# Nanobody substitutions against a BolA family protein

Target, a BolA family protein: MDTTSIEQMIQTGLPDAKVAVTGDDGVHFEALVVSPSFTGKSTLQRHRLVYATLGKLMGNEIHALGLRTETPEESN

Starting nanobody, numbered sequentially along its chain: QLQLVESGGGLVQAGGSMRLSCAASRNRRVYIIGWHRQAPGKQRELVAKILTRVTFYADSVKGRFTISRDNTKNTVYLQMNSLKVEDTAVYYCAAERPNNYPMYWGQGTQVTVSS

Modelled complex:
Amino acid sequence: MDTTSIEQMIQTGLPDAKVAVTGDDGVHFEALVVSPSFTGKSTLQRHRLVYATLGKLMGNEIHALGLRTETPEESN
Amino acid sequence: QLQLVESGGGLVQAGGSMRLSCAASRNRRVYIIGWHRQAPGKQRELVAKILTRVTFYADSVKGRFTISRDNTKNTVYLQMNSLKVEDTAVYYCAAERPNNYPMYWGQGTQVTVSS
Repeated sequence: MDTTSIEQMIQTGLPDAKVAVTGDDGVHFEALVVSPSFTGKSTLQRHRLVYATLGKLMGNEIHALGLRTETPEESN
Repeated sequence: QLQLVESGGGLVQAGGSMRLSCAASRNRRVYIIGWHRQAPGKQRELVAKILTRVTFYADSVKGRFTISRDNTKNTVYLQMNSLKVEDTAVYYCAAERPNNYPMYWGQGTQVTVSS
């Protein structure tokens, strides 16, 4: 699994987001996801939205995905 | 131990341009690399950051500043155009990982914009 594919899947599921994914071992990944749709949502709610974009890949091709989720205002 | 070295600061007239460089030591990880600035008597504030090819800017600099990265040189640049006296500050390069919190800081480079 490569980082570009993960970025595109998250981007497709969250069209208003800016997404960047890193991972140097092909199975453990980290992502920065910035979306205005995260406003008013808890960290847990935000993470659930991101994980939903990846569906069955979570727990199969993706062993771990560390998330940093922000609104555009929080990115400052 | 990630090491960051800034260069490119100095004195420039209002309306002018300047390019800052932040060279990072070799490492296996990809970091969020950002520029922060601190004017006298003010708190340090984010100016711009980049992770992979994705960029973010403070509202005060949008349209005037551009952050970019040259992966072959492990170097991040901040192109500053249409400079204002209010842009006068020490500019710091910083690195962090998305979900780990130690920030690595450079020494800073002074940018002075004169009218």

All structures and effects on binding described here come from computation, not experiment.

## Glu96→Gln

Is Glu96→Gln neutral for predicted binding? Yes, about neutral. In the binder's CDR3 loop, a salt bridge to target Arg68 becomes a hydrogen bond, suggesting that an uncharged polar partner suffices. The starting design remains the reference, the best so far, on which each new mutant is built and judged.

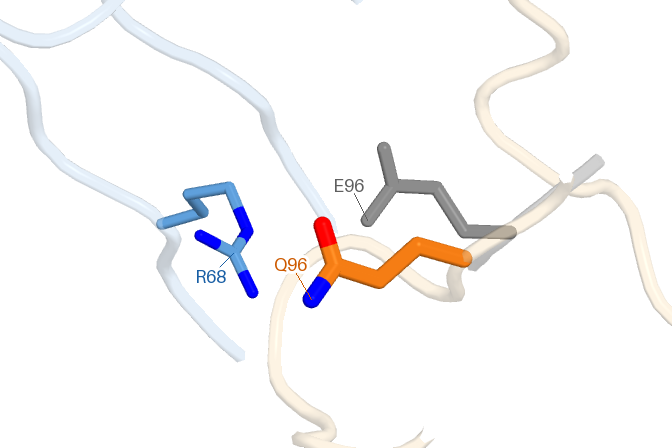
Glu96→Gln beside target Arg68, with the old side chain gray, the new one orange and target residues blue. In every panel, a dashed line is a polar contact in that particular model; some don't hold up in repeat predictions, and the text doesn't count them.

## Val54→Leu/Asn99→Ser

Does Val54→Leu/Asn99→Ser make a better predicted binder? Yes, it does, and this mutant becomes the reference. In CDR2, the longer Leu54 keeps valine's contacts with target Lys18 and Ala20 and adds Val19. In CDR3, Ser99 hydrogen-bonds to target Glu30, which asparagine only grazes. Binder Thr55 loses a backbone hydrogen bond to target Lys18. Either substitution, or both, could account for the gain.

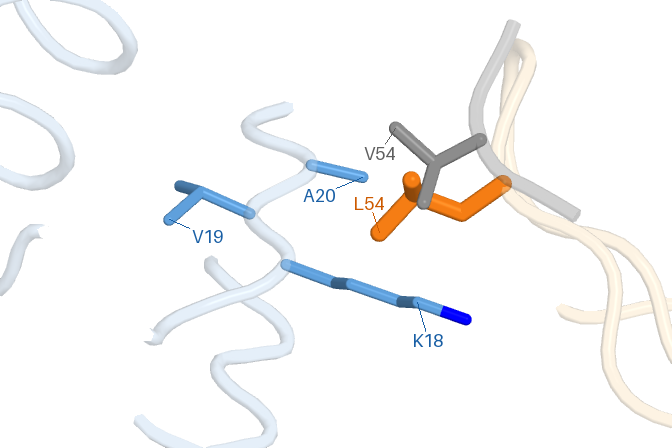
Val54→Leu with target Lys18, Val19 and Ala20.

## Leu54→Tyr

Assume Leu54→Tyr is introduced. Is binding predicted to drop? Yes, it is. Tyrosine keeps target Lys18 but trades Val19 and Ala20 for Leu32 and Val34. Binder Phe56 loses those last two partners and meets target Asn76, so the rings may compete for one patch. A new salt bridge from binder Arg29 to target Glu30 apparently cannot compensate.

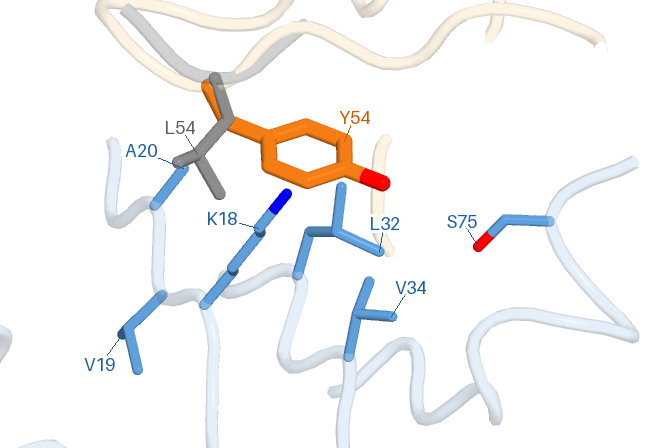
Leu54→Tyr with target Lys18, Val19, Ala20, Leu32 and Val34.

## Leu51→Gly

Judge the Leu51→Gly mutant: does predicted binding drop? Yes, steeply. Leu51 in CDR2 rests against Ala20, Thr22 and Leu32 on the target's strands, and the mutant cannot be placed reliably. Removing the side chain probably empties a central hydrophobic contact and may loosen the loop.

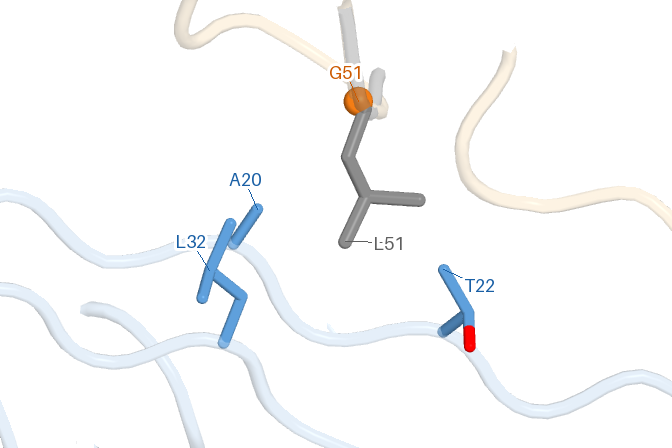
Leu51→Gly laid onto the reference pose, with target Ala20, Thr22 and Leu32.

## Leu54→Trp/Ser99→Arg

Is Leu54→Trp/Ser99→Arg neutral for modelled binding? No, it is detrimental. Trp54 retains leucine's partners and hydrogen-bonds to the backbone of target Val19. Arg99 lies against target Glu30 and Gly66, with a backbone hydrogen bond to Glu30 but without serine's hydroxyl.

Elsewhere, binder Arg97 gains a salt bridge to target Asp24, while binder Lys49 loses one to target Glu70 and binder Ile32 and Phe56 lose packing. The two bulky side chains may shift the interface, though neither can be blamed alone.

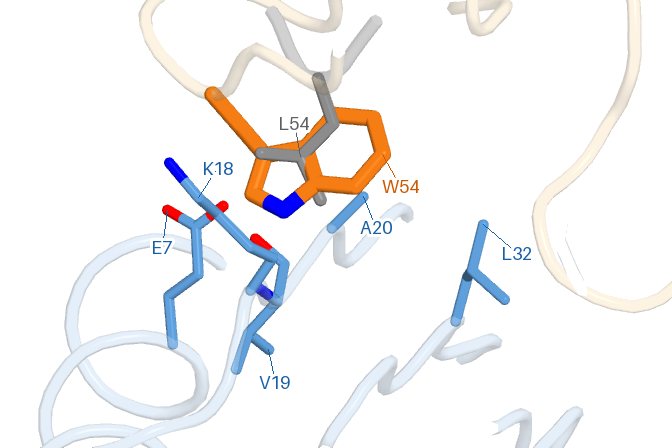
Leu54→Trp with target Glu7, Lys18, Val19, Ala20 and Leu32.

## Asn100→Ser

Does Asn100→Ser improve predicted binding? No, it is much the same, and the reference stands. Asn100 in CDR3 has no stable target contact, and serine only brushes target Arg68, so little seems to be at stake.

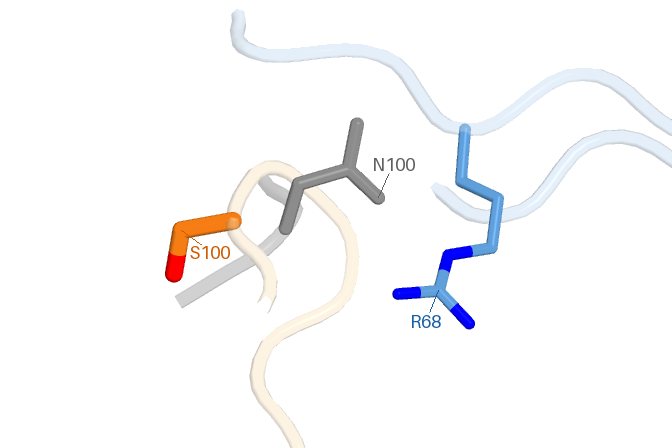
Asn100→Ser with target Arg68.

## Thr52→Tyr

Suppose Thr52→Tyr is introduced. Is binding expected to fall? Yes, by a wide margin. Thr52 in CDR2 just skims target Ala20, Val21 and Thr22, and the mutant yields no dependable model of the complex. A large ring may not fit so close to that strand.

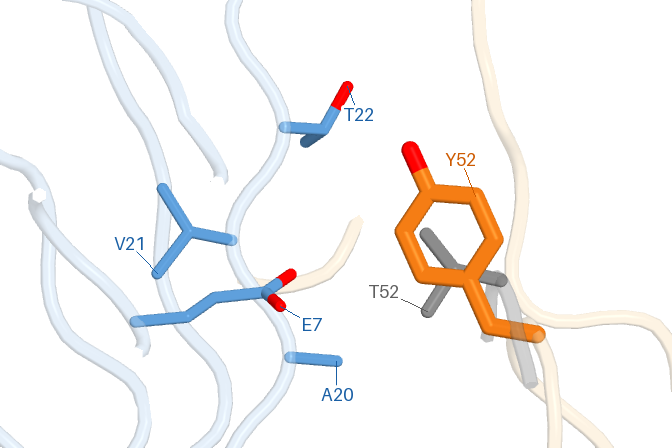
Thr52→Tyr with target Glu7, Ala20, Val21 and Thr22.

## Arg97→Tyr

Judge Arg97→Tyr: does computed binding drop? Yes, it drops. Arg97 in CDR3 lies against target Glu30, forms a salt bridge with it and makes a backbone hydrogen bond to target Arg68. The mutant's placement is uncertain, but losing the charge pair is a plausible cause.

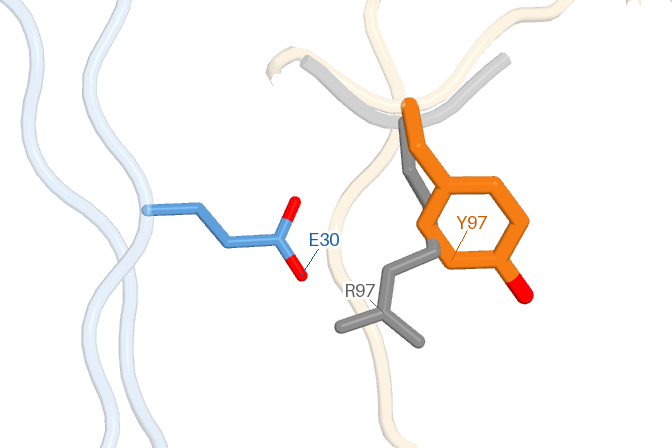
Arg97→Tyr with target Glu30.

## Leu51→Glu

Is Leu51→Glu neutral as far as predicted binding goes? No, it is highly detrimental. Leucine covers target Ala20, Thr22 and Leu32, whereas the mutant finds no convincing position. Burying a carboxylate on this largely nonpolar patch would strip away its water without supplying an opposite charge, which may explain the loss.

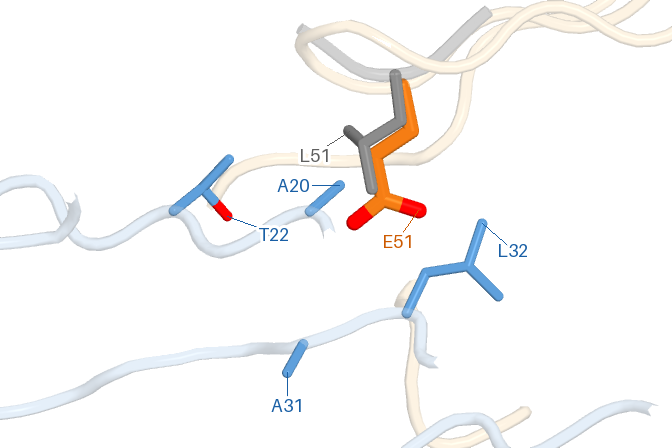
Leu51→Glu with target Ala20, Thr22, Ala31 and Leu32.

## Arg53→Asn

Does Arg53→Asn make a better predicted binder? No, a similar one, so Arg53 stays. This CDR2 arginine scarcely reaches Glu7 on a target helix, and asparagine makes no lasting contact. So marginal a pairing of charges probably contributes little.

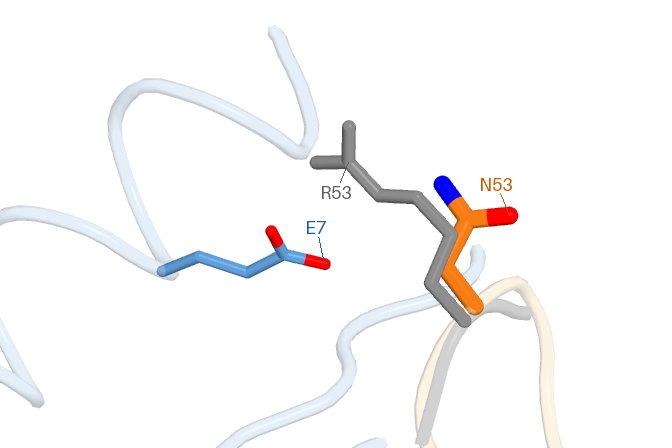
Arg53→Asn with target Glu7.

## Phe56→Leu

Assume Phe56→Leu is made. Is binding predicted to drop? No, it is predicted to rise, and Leu56 joins the reference. In CDR2, phenylalanine touches target Lys18, Leu32, Val34 and Ser75, while leucine keeps only Val34. Binder Leu54 now reaches target Leu32, although binder Ile32 loses contact with target Arg68. The smaller side chain may let its neighbour settle onto the hydrophobic patch.

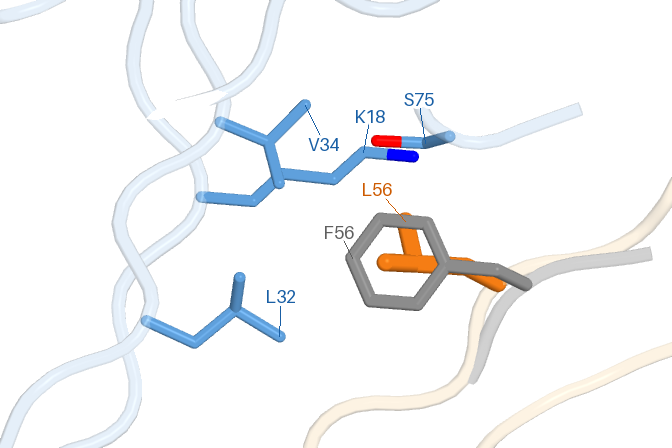
Phe56→Leu with target Lys18, Leu32, Val34 and Ser75.

## Arg97→Phe

Consider Arg97→Phe: does modelled binding drop? Yes, sharply. Phenylalanine cannot reproduce arginine's salt bridge to target Glu30, and no trustworthy arrangement of the complex emerges. As with tyrosine, an aromatic ring seems a poor replacement for positive charge.

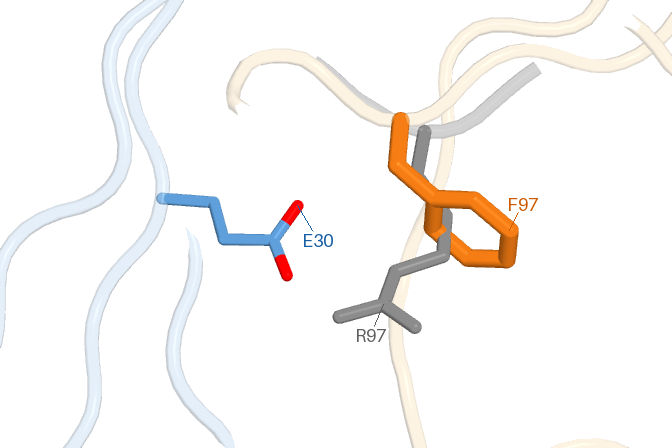
Arg97→Phe with target Glu30.

## Pro98→Leu

Is Pro98→Leu neutral for computed binding? No, it is harmful. In CDR3, proline touches target Glu30 and makes a backbone hydrogen bond to target Arg68. Leucine spreads across target Glu30, Ala31, Leu32 and Arg68 but lacks that bond, and binder Ser99 loses its backbone hydrogen bond to target Glu30. Proline's rigidity may hold the loop in a shape that matters more than extra packing.

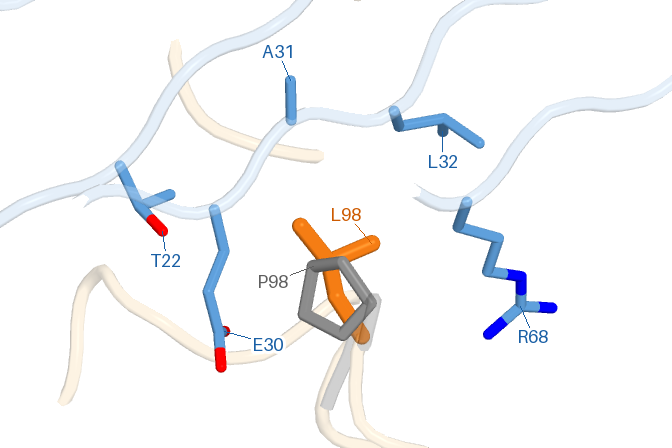
Pro98→Leu with target Thr22, Glu30, Ala31, Leu32 and Arg68.

## Val30→Asn

Does Val30→Asn make a better binder in the predictions? Yes, it does, and Asn30 enters the reference. Both side chains sit against target Thr22 from CDR1, and binder Ser99 loses a contact with target Gly66. The contacts do not explain the gain.

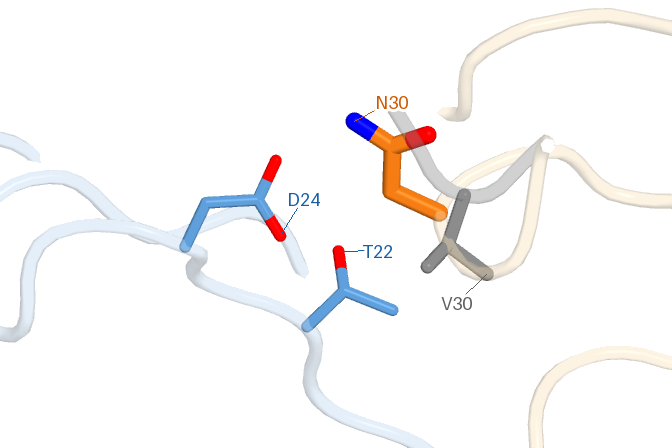
Val30→Asn with target Thr22 and Asp24.

## Leu51→His/Leu54→Ile

Suppose Leu51→His/Leu54→Ile is introduced. Is binding predicted to weaken? Yes, greatly. His51 keeps target Ala20 and Leu32 but loses Thr22, while Ile54 retains all of leucine's partners. Some packing appears elsewhere, but binder Ser99 loses its backbone hydrogen bond to target Glu30. The other mutants at position 51 make the polar histidine the likelier cause, though this pair does not isolate it.

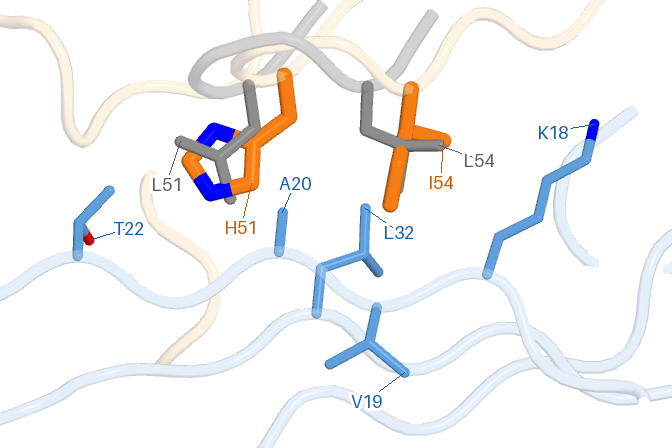
Leu51→His/Leu54→Ile with target Lys18, Val19, Ala20, Thr22 and Leu32.

## Ile32→Val

Judge Ile32→Val: does predicted binding fall? Yes, it falls. In the current reference, Ile32 of CDR1 again leans on target Arg68. Valine, one carbon smaller, has no steady contact and is probably too short to reach.

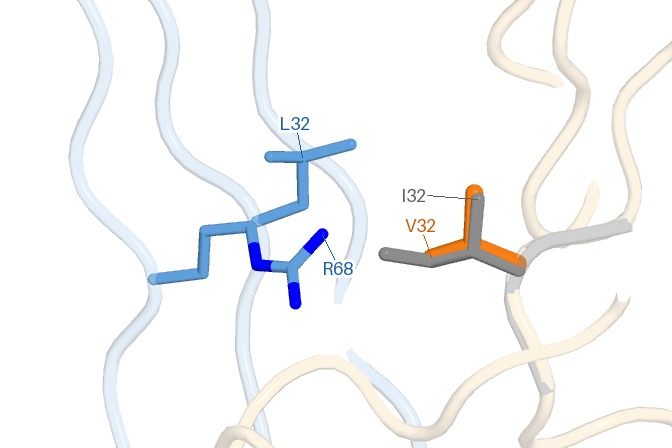
Ile32→Val with target Leu32 and Arg68.

## Asn30→Gln

Is Asn30→Gln neutral for expected binding? Yes, essentially, so Asn30 stays. Asparagine rests on target Thr22, whereas glutamine only grazes target Thr22, Gly23, Asp24 and Glu30. Since both amides fare alike, polarity near these acidic residues may matter more than close packing.

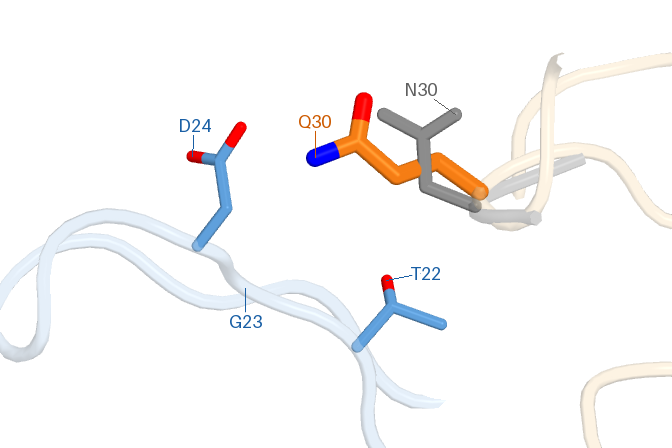
Asn30→Gln with target Thr22, Gly23 and Asp24.

## Arg53→Leu/Ser99→Glu

Does Arg53→Leu/Ser99→Glu make a better predicted binder? No, a far worse one. In the reference, Arg53 hardly meets target Glu7, while Ser99 hydrogen-bonds to target Glu30. The mutant cannot be positioned with confidence. Repulsion between the new Glu99 and target Glu30 is a reasonable explanation, but neither substitution is tested alone.

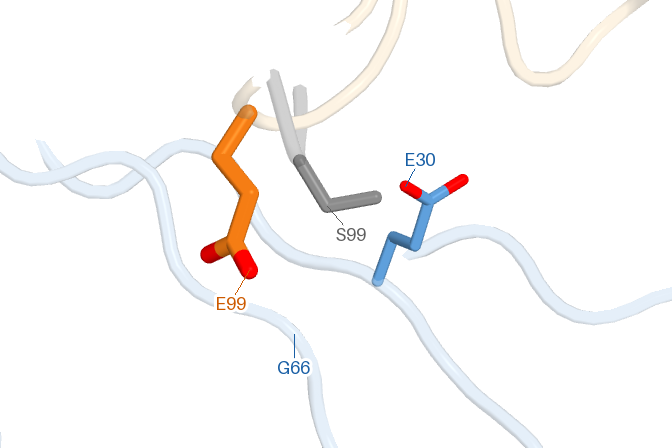
Ser99→Glu laid onto the reference pose, with target Glu30 and Gly66.

## Val30→Asn/Val54→Leu/Phe56→Leu/Asn99→Ser

The best design overall carries these four substitutions. Its predicted binding is far better than that of the starting nanobody, and its interface is modelled with moderate confidence.

Final nanobody: QLQLVESGGGLVQAGGSMRLSCAASRNRRNYIIGWHRQAPGKQRELVAKILTRLTLYADSVKGRFTISRDNTKNTVYLQMNSLKVEDTAVYYCAAERPSNYPMYWGQGTQVTVSS

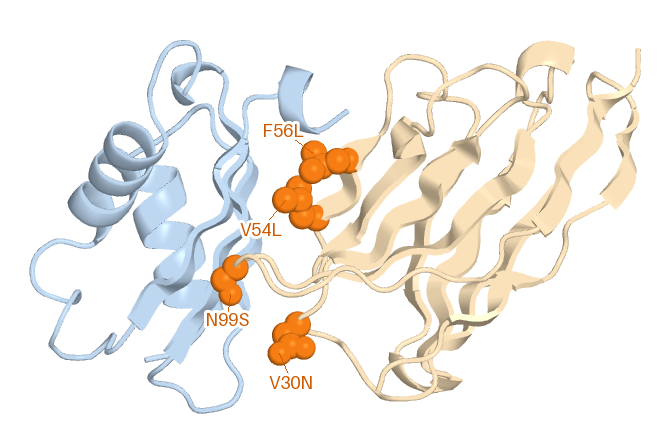
The final complex, with the target pale blue, the binder pale orange and side chains that differ from the start as orange spheres.

## What this target wants from a binder

The predictions favor medium-sized aliphatic side chains in CDR2, facing the target's strands around Ala20 and Leu32. Binder Leu51 appears central, Leu54 extends the packing, and leucine outperforms phenylalanine at position 56.

Around target Glu30 and Arg68, they favor a CDR3 with positive Arg97, rigid Pro98 and either glutamate or glutamine at 96. The small, hydrogen-bonding Ser99 fits here too, though its benefit is not separated from that of Leu54. In CDR1, an amide suits position 30, and Ile32 supplies the reach to target Arg68. Binder Lys49 adds a salt bridge to target Glu70, while binder positions 53 and 100 tolerate small polar replacements.

The predictions argue against glycine or negative charge at binder position 51, aromatic rings at 52, 54 and 97, a shorter side chain at 32 and, less certainly, long charged residues at 99. Extra packing is not favored when it comes at the cost of CDR3's backbone hydrogen bonds.